Substitutions in an antibody Fv against a TraR/DksA zinc finger protein

The target was a TraR/DksA C4-type zinc finger protein from an Omnitrophica bacterium, possibly one domain of it: MTLTRAEKEEIKAAIEARIREIEASLPSLEDTAKPVEPDVSLGRLTRMDAMQIQQMQEANLQVARSNIERLHHSLQIIDTEQFGRCRYCKNMIGLERLKALPESTMCINCAEKFGR

The starting binder was an antibody Fv: VH: QVQLQQSDAELVKPGASVKISCKASGYDFTSGFMHWAKQKPEQGLEWIGYIYPRSGYTKYNEKFKGKATLTADKSSSTAYMQLNSLTSEDSAVYFCKRIPKDHWGQGTTLTVSS VL: DIQMTQSPASLSVSVGETVTITCRASENIDGFLAWYQQKQGKSPQLLVYAASSLADGVPSRFSGSGSGTQYSLKINSLQSEDFGSYYCQHFDNPPETFGGGTRLEIK

Folding the sequences together gives this model.
């Protein structure tokens, strides 16, 4: 089942909205990913706990940047026959999943079975 | 009809900077993507990066980060690539290319010579 | 980074022959591959999009095929206007690297 022109336009709108959402969160993510200063927050967290929290927040920032890149790639390829197909099983990703999670490269079945 | 008109050939000295333009016509400039590529004489093509003119979002080949800066002016429908700290290795023909449909500009020859 | 290995680097052939040019990607690019033709002194022009879709106005003697890591451009019954250089490029995960090119010359 291929996507109609109207369905592709809906997905384009969803992609643009998701990019705006993620871009709006970037300043906060960038701030929380900054290195912990030597004498900050030691009363409630150990230095090791603070470093672990920073590492998780750096990972969240990189996921956000990766999703923005993936969404721009999706905009560039949306007119190809390969767009909207699961990279694992090659079946069409459902239209509602593409609208809700446009950065997805896996159908819901493959995402449940092998990850996202 | 989509057309991409690039600026004229440049002859510059090492250490200088240059800004190559790519003026778009025949489509909504904000609905496409503008890519840039480098081609040295008798060598292949290298992908430099792209810009999405609607938002200014850029993606660079890591090899060209710091060397190339991509910008776009929506009001003039023109994409720009600035190349900094020029050396003889930067002498090449530079192309802009629009996505979708892969329309190419005519190329801009850059010669870096003392 | 995804590397594209294109072969052959050059080829001498006669009008009327059939030519096949290949590109191998260092990892699966899922059909996100384009083929370009470049005449001497000109910019590249799109021949094939997404591995197998002919661009508008491209003669049917050109065809693209392949999947995964292996892709081919075939030119049936070569014409005099087909001589020039050919490049593949993937457009999967950036950087969107090109193959090394194939120079197609008249024998």
């Amino acid at each position: 089942m291929t996507l109609t022109r109207a369905e592709k336009e809906e997905i384009k709108a969803a992609i643009e909205a998701r990019i705006r959402e993620i871009e709006a969160s970037l300043p906060s993510l960038e701030d929380t990913a900054k290195p912990v200063e030597p004498d900050v927050s030691l009363g409630r967290l150990t230095r090791m706990d603070a470093m672990q929290i920073q590492q998780m927040q750096e990972a969240n920032l990189q996921v956000a940047r990766s999703n923005i890149e993936r969404l721009h790639h999706s905009l560039q390829i949306i007119d190809t026959e390969q767009f909207g197909r699961c990279r694992y099983c090659k079946n069409m990703i459902g239209l509602e999943r593409l609208k809700a999670l446009p950065e997805s490269t896996m159908c819901i079945n493959c995402a449940e079975k092998f990850g996202r | 009809q989509v057309q991409l008109q690039q600026s004229d050939a440049e002859l510059v000295k090492p250490g200088a900077s240059v800004k190559i333009s790519c003026k778009a016509s025949g489509y909504d400039f904000t609905s496409g993507f503008m890519h840039w590529a480098k081609q040295k004489p008798e060598q292949g093509l290298e992908w430099i990066g792209y810009i999405y003119p609607r938002s200014g979002y850029t993606k660079y080949n890591e090899k060209f980060k710091g060397k190339a800066t991509l910008t776009a002016d929506k009001s003039s429908s023109t994409a720009y690539m600035q190349l900094n700290s020029l050396t003889s290795e930067d002498s090449a023909v530079y192309f802009c290319k629009r996505i979708p449909k892969d329309h190419w500009g005519q190329g801009t020859t850059l010669t870096v010579s003392s | 980074d995804i590397q594209m290995t294109q072969s052959p680097a050059s080829l001498s052939v006669s009008v009327g022959e059939t030519v096949t040019i290949t590109c191998r990607a260092s990892e699966n690019i899922d059909g996100f591959l384009a083929w370009y033709q470049q005449k001497q002194g000109k910019s590249p022009q799109l021949l094939v999009y997404a591995a197998s879709s002919l661009a508008d106005g491209v003669p049917s003697r050109f065809s693209g095929s392949g999947s995964g890591t292996q892709y081919s451009l075939k030119i049936n019954s070569l014409q005099s206007e087909d001589f020039g250089s050919y490049y593949c490029q993937h457009f999967d995960n950036p950087p969107e690297t090109f193959g090394g090119g194939t120079r197609l010359e008249i024998k």

The site centred on the target helix running from Ile68 to Ile77. The binder's heavy chain met this helix and nearby Glu16, while its light chain reached from the helix to the loop residues Thr80, Gln82, Arg87 and Lys90. Binder residues are marked heavy or light, and unmarked residues are the target's. Numbering is sequential along each chain.

All structures and effects here are computational: a prediction, not an assay, decided each outcome. Each candidate was built from and compared with the incumbent, the best design so far, initially the starting Fv.

1. Light F32D replaced a CDR-L1 ring that lay against Ile77 and Gln82. Predicted recognition of the target deteriorated sharply. No reliable bound arrangement emerged, perhaps because a short, charged side chain covers isoleucine poorly.

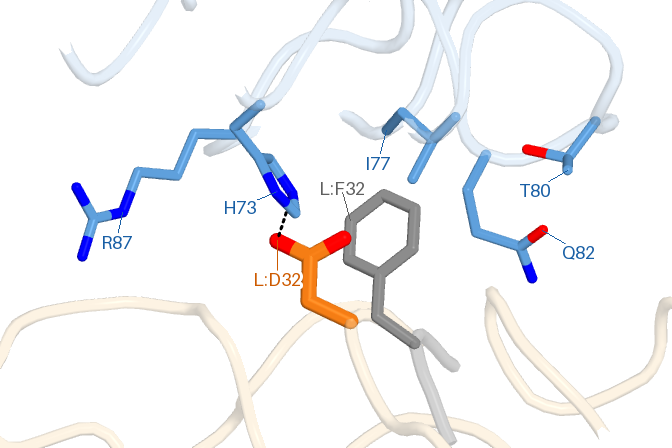
Light F32D near Ile77 and Gln82, with the old side chain gray, the new one orange and target residues blue. These views use one predicted model apiece and draw its polar contacts as dashes; only those that persist from model to model count as bonds in the text.

2. Heavy Y57D + light G31S + light D92N altered a ring resting on Ile68 and His72, a glycine whose backbone hydrogen-bonded to Gln82, and an aspartate paired with Arg87. With these in place, the binder was predicted to bind far worse. Its placement became uncertain. Losing the ring or the charge could have contributed, but the effects were inseparable.

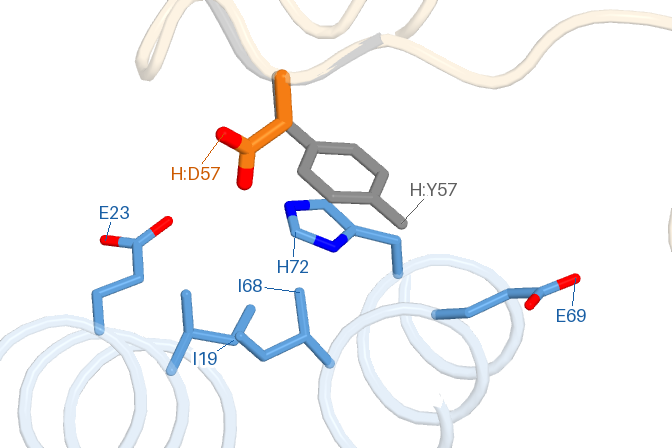
Heavy Y57D overlaid on the earlier pose, near Ile68 and His72.

3. Heavy Y57K + light G31A + light F32E changed the same tyrosine and glycine, along with the ring on Ile77 and Gln82. Carrying them, the candidate was a much weaker predicted binder than the incumbent. The model could not dock it convincingly, plausibly because two aromatic contacts had given way to flexible, charged side chains.

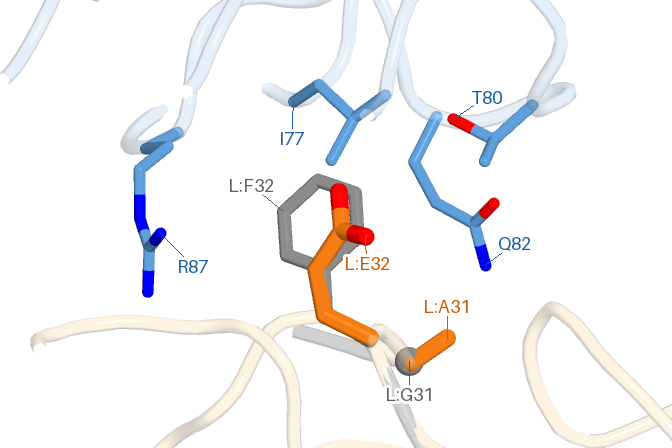
Light F32E + G31A overlaid on the earlier pose, near Ile77 and Gln82.

4. Heavy Y57T changed only the CDR-H2 tyrosine on Ile68 and His72. Placed in the incumbent, it shifted computed binding very unfavorably. No dependable pose remained, suggesting that threonine was too small to cover this part of the helix.

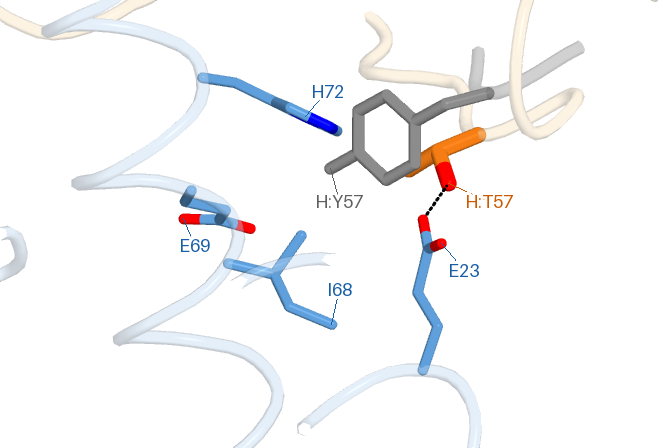
Heavy Y57T near Ile68 and His72.

5. Light I29P + A50V + F91L involved an isoleucine grazing Arg87, an alanine grazing Thr80 and Gln82, and a CDR-L3 phenylalanine that lay on Ile77 and hydrogen-bonded to His73 through its backbone. The binder was expected to bind far less tightly. Its position was unresolved, so contacts could not apportion blame, although the phenylalanine had the most to lose.

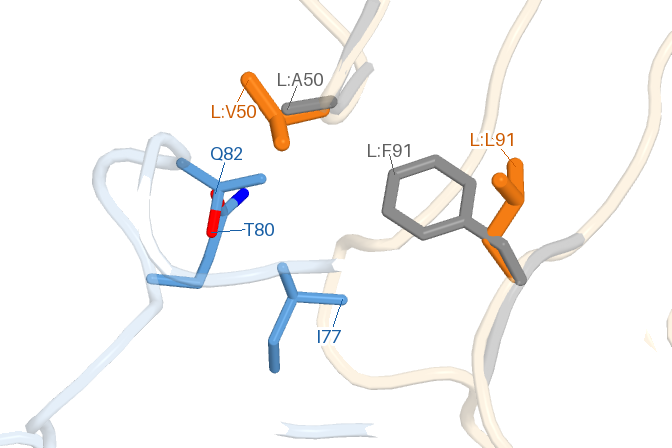
Light F91L + A50V overlaid on the earlier pose, near Ile77, Thr80 and Gln82.

6. Heavy F33L + heavy Y57D + light F32Q removed three rings: the first from His72, Leu75 and Gln76, the second from Ile68 and His72, and the third from Ile77 and Gln82. Predicted affinity weakened greatly. No credible complex formed, probably because so much packing surface disappeared at once.

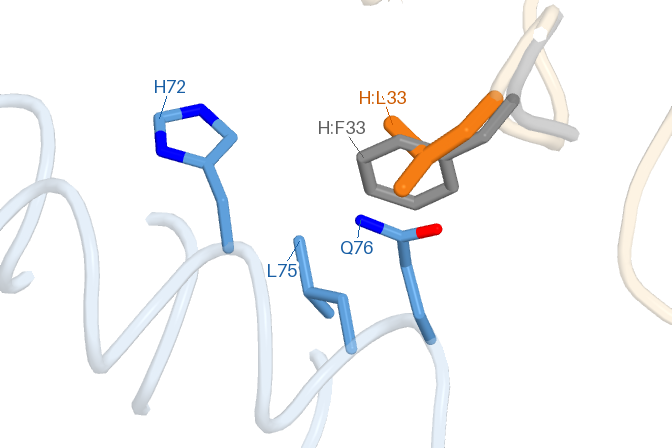
Heavy F33L overlaid on the earlier pose, near His72, Leu75 and Gln76.

7. Heavy R54F replaced the CDR-H2 arginine that formed a salt bridge with Glu16. Modelled recognition deteriorated. The phenylalanine found no lasting partner, which suggests that this acidic spot favored a positive charge over a hydrophobic ring.

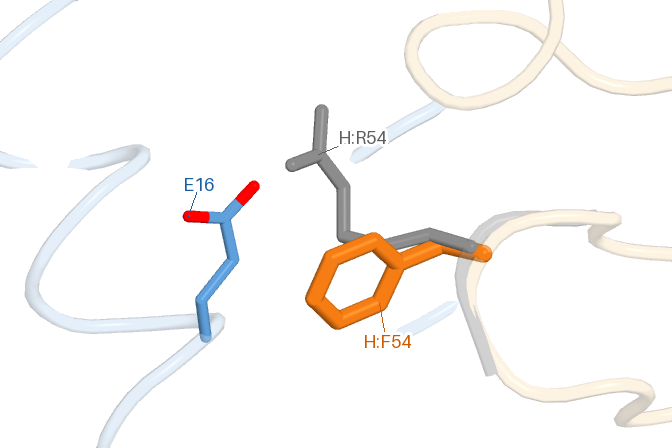
Heavy R54F near Glu16.

8. Heavy S55I + heavy Y57F + light D92G changed a serine brushing His72, the tyrosine on Ile68 and His72, and the aspartate paired with Arg87. With these in place, the binder was predicted to bind worse. The pose moved: heavy Ile55 met Glu23 and Leu26, heavy Phe57 met Leu26, Arg65 and Ile68, and light Gly92 only skimmed Glu69. The new packing apparently failed to offset the losses, which included the Arg87 salt bridge and the hydrogen bond from heavy His35 to Gln76.

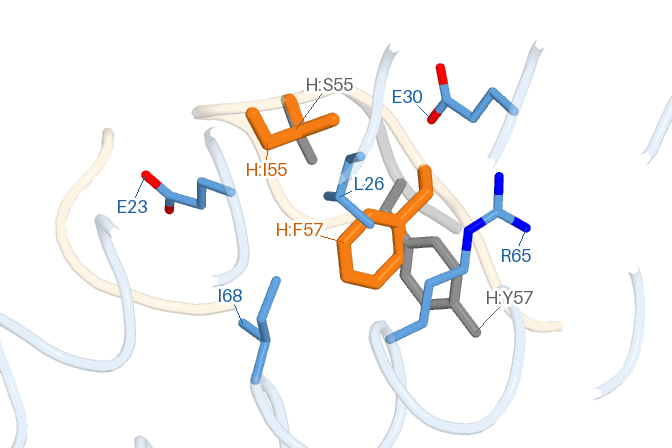
Heavy Y57F + S55I near Glu23, Leu26, Arg65 and Ile68, with the old binder overlaid on the new pose.

9. Heavy R54K + heavy Y57K + light D30F altered the partner of Glu16, the ring on Ile68 and His72, and an aspartate bridging Arg87 and Lys90. The candidate was a far weaker predicted binder. It had no trustworthy pose. Lysine preserved the charge at heavy 54, so the missing ring and acid seemed likelier causes.

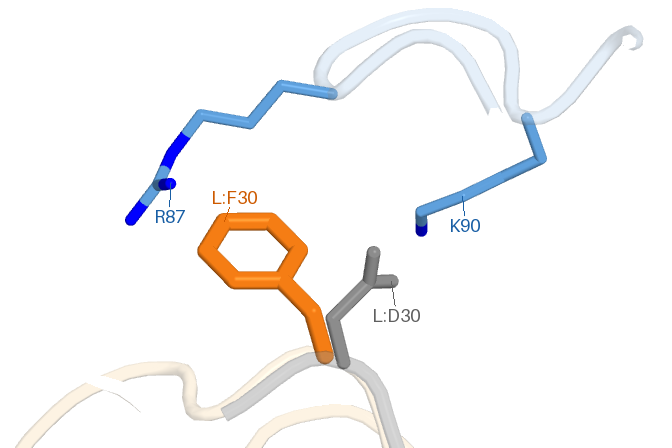
Light D30F near Arg87 and Lys90.

10. Heavy Y57W exchanged the tyrosine on Ile68 and His72 for tryptophan. It shifted computed binding favorably, and this candidate became the incumbent. Heavy Trp57 lay against Arg65 and Ile68 in a changed pose. Heavy Phe33 moved from Leu75 and Gln76 to Ile68 and Glu69, the heavy Ser31 backbone gained a hydrogen bond to His72, and heavy His35 lost its bond to Gln76. The broad indole probably covered the isoleucine and the long arginine side chain better than a single ring could.

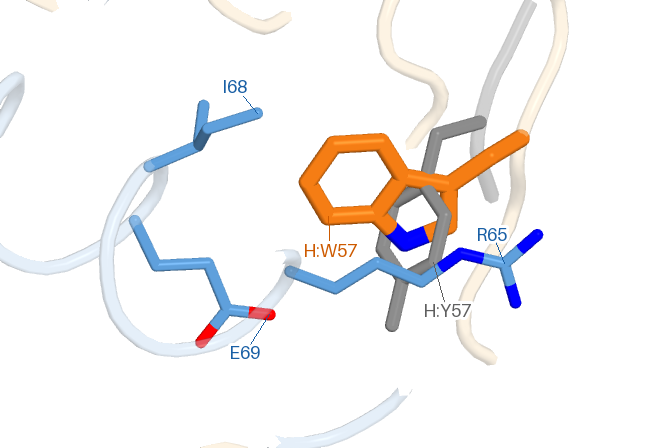
Heavy Y57W near Arg65, Ile68 and Glu69, with the old binder overlaid on the new pose.

11. Heavy I99L + light F32D + light S53Y changed an isoleucine grazing His73 and Gln76, a phenylalanine now without a steady partner, and a serine against Thr80. The binder was expected to bind less tightly. Heavy Leu99 brushed Gln76, light Asp32 hydrogen-bonded to His73, and light Tyr53 kept Thr80 while bonding to the Glu81 backbone. Losses elsewhere may have outweighed these gains: heavy Phe33 left Ile68, heavy Pro100 left Leu75, and heavy Lys101 lost its backbone bond to Gln76.

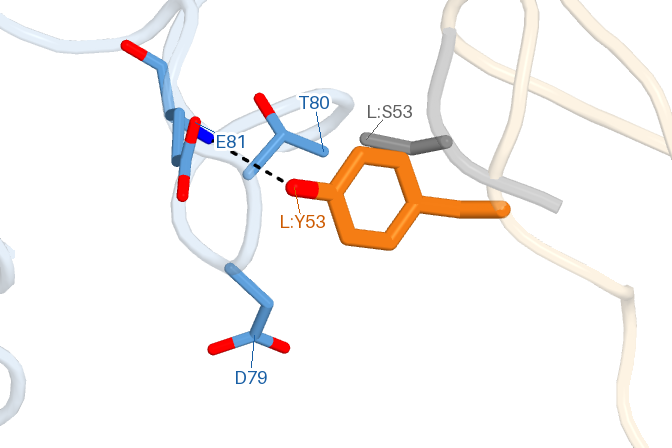
Light S53Y near Thr80 and Glu81.

12. Light S53N + F91S + D92F replaced the serine on Thr80, the ring now resting on His73, and an aspartate only grazing Arg87. Predicted affinity fell steeply. The binder could not be placed with confidence, and any of the three might have contributed.

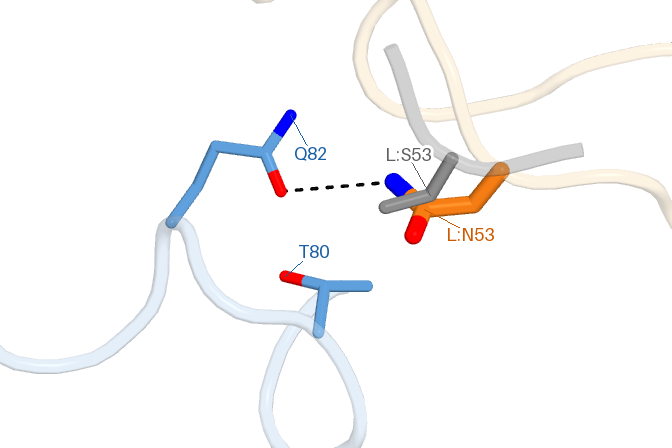
Light S53N near Thr80 and Gln82.

13. Light F91S alone took the ring off His73. Modelled recognition deteriorated severely. Again no reliable pose emerged, so this substitution was enough to reproduce the preceding loss. A small, polar serine presumably left a gap against the helix.

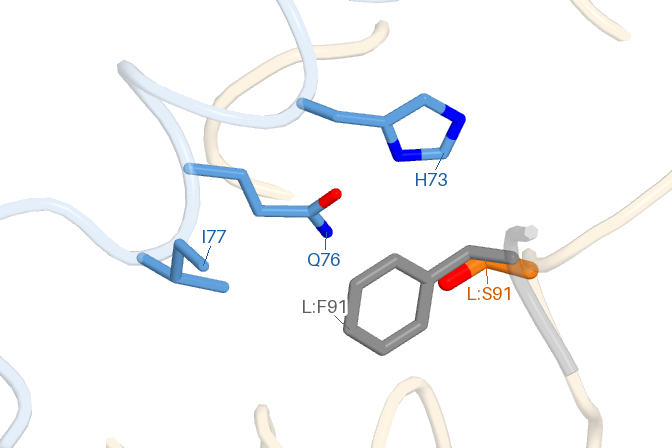
Light F91S near His73, Gln76 and Ile77.

14. Heavy D102N + light I29D + light E96Q changed an aspartate whose backbone bonded to Gln76, an isoleucine with no steady contact, and a glutamate brushing His73. With these in place, the binder was predicted to bind better, and all three were carried forward in the new incumbent. None of the new residues touched the target consistently. Instead, the light Asp30 backbone bonded to Gln82, light Phe32 met His73, and light Tyr49 moved from Gln76 to Thr80, while heavy Pro100 and Lys101 each lost a contact. The benefit was probably indirect and could not be credited to one substitution.

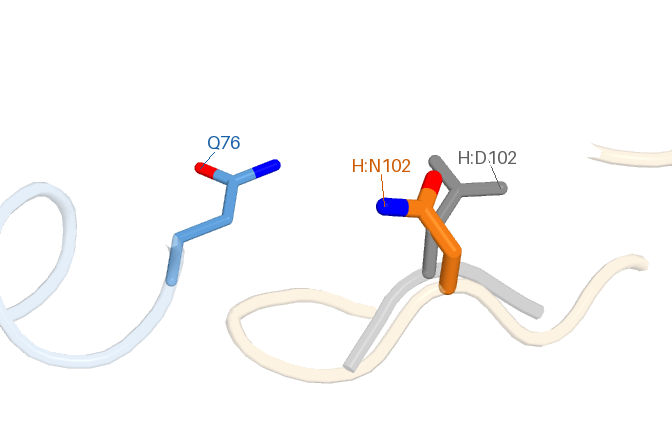
Heavy D102N near Gln76.

15. Light F91L replaced a ring that now lay against His73, Gln76 and Ile77, with a backbone hydrogen bond to His73. The candidate was a much weaker predicted binder than the incumbent. Light Leu91 only skimmed His73 and Gln76, and light Asp30 lost its bond to Gln82. Hydrophobicity alone seemed insufficient, since leucine, like serine, lacks the ring's reach and flat face.

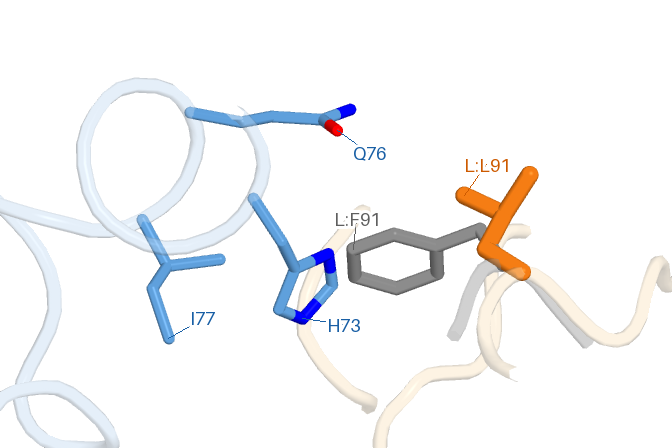
Light F91L near His73, Gln76 and Ile77.

16. Heavy G32Y + Y50R + P100D altered a glycine grazing His72, a tyrosine that touched and hydrogen-bonded to Glu69, and a proline against Leu75 and Gln76. Together they shifted computed binding very unfavorably. Heavy Arg50 formed a salt bridge with Glu69, but heavy Tyr32 only grazed His72, heavy Asp100 only grazed Gln76, and heavy Trp57 left Ile68. The added charge pair apparently could not repay the lost nonpolar packing.

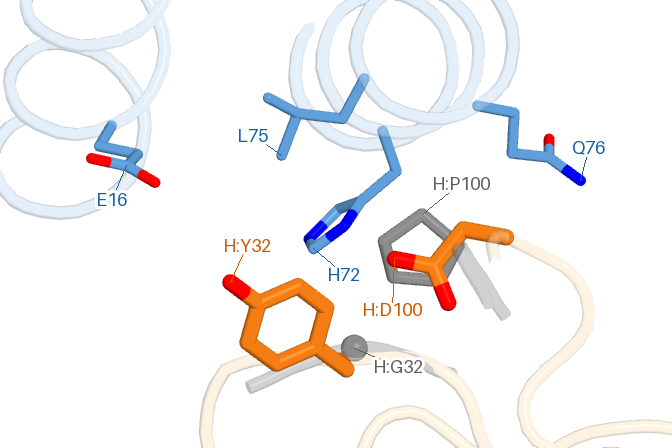
Heavy P100D + G32Y near His72, Leu75 and Gln76.

17. Heavy W57Y put the original tyrosine in place of the tryptophan on Arg65 and Ile68. The binder was expected to bind far less tightly. The tyrosine kept Arg65 but lost Ile68, supporting the inference that the larger indole was needed to span both.

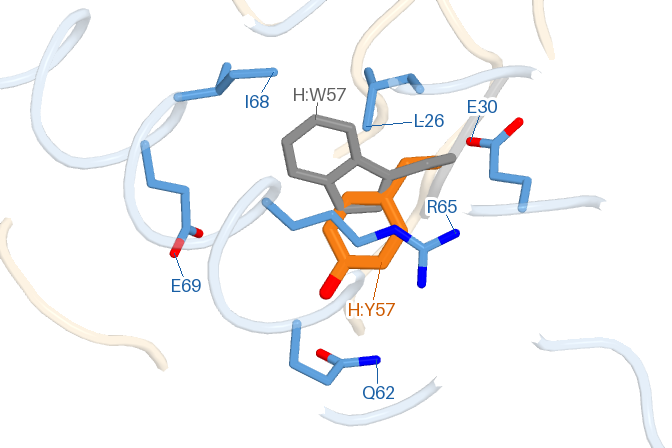
Heavy W57Y near Arg65 and Ile68.

The best design was candidate 14, carrying heavy Y57W + heavy D102N + light I29D + light E96Q. It was predicted to bind far better than the start, with a moderately confident interface: VH: QVQLQQSDAELVKPGASVKISCKASGYDFTSGFMHWAKQKPEQGLEWIGYIYPRSGWTKYNEKFKGKATLTADKSSSTAYMQLNSLTSEDSAVYFCKRIPKNHWGQGTTLTVSS VL: DIQMTQSPASLSVSVGETVTITCRASENDDGFLAWYQQKQGKSPQLLVYAASSLADGVPSRFSGSGSGTQYSLKINSLQSEDFGSYYCQHFDNPPQTFGGGTRLEIK

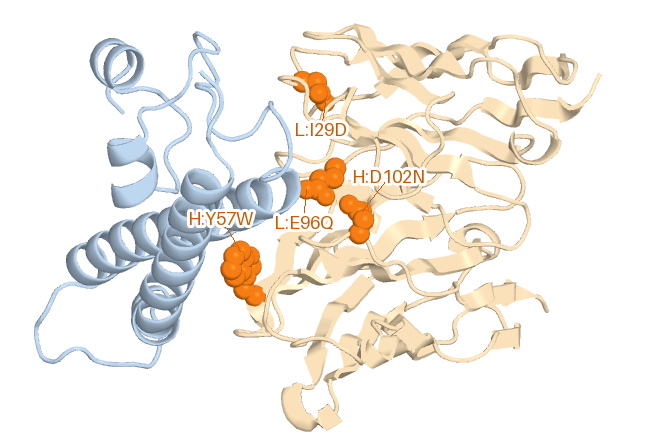
The final complex, with the target pale blue, the binder pale orange and side chains differing from the start as orange spheres.

The predictions favored aromatic cover along the target helix, above all tryptophan at heavy 57 for Arg65 and Ile68, and phenylalanine at light 91 for His73, Gln76 and Ile77. Heavy Phe33, Tyr50 and Tyr52, light Phe32 and heavy Pro100 extended that packing, although most were never tested alone. Around it they favored complementary charges: heavy Arg54 against an acid (Glu23 in the final pose), heavy Lys59 against Glu69, and light Asp30 and Asp92 against Lys90 and Arg87, respectively. They disfavored shrinking the rings at heavy 57 or light 91, placing an acid at light 32, making heavy 54 hydrophobic, and trading nonpolar packing for extra polar contacts.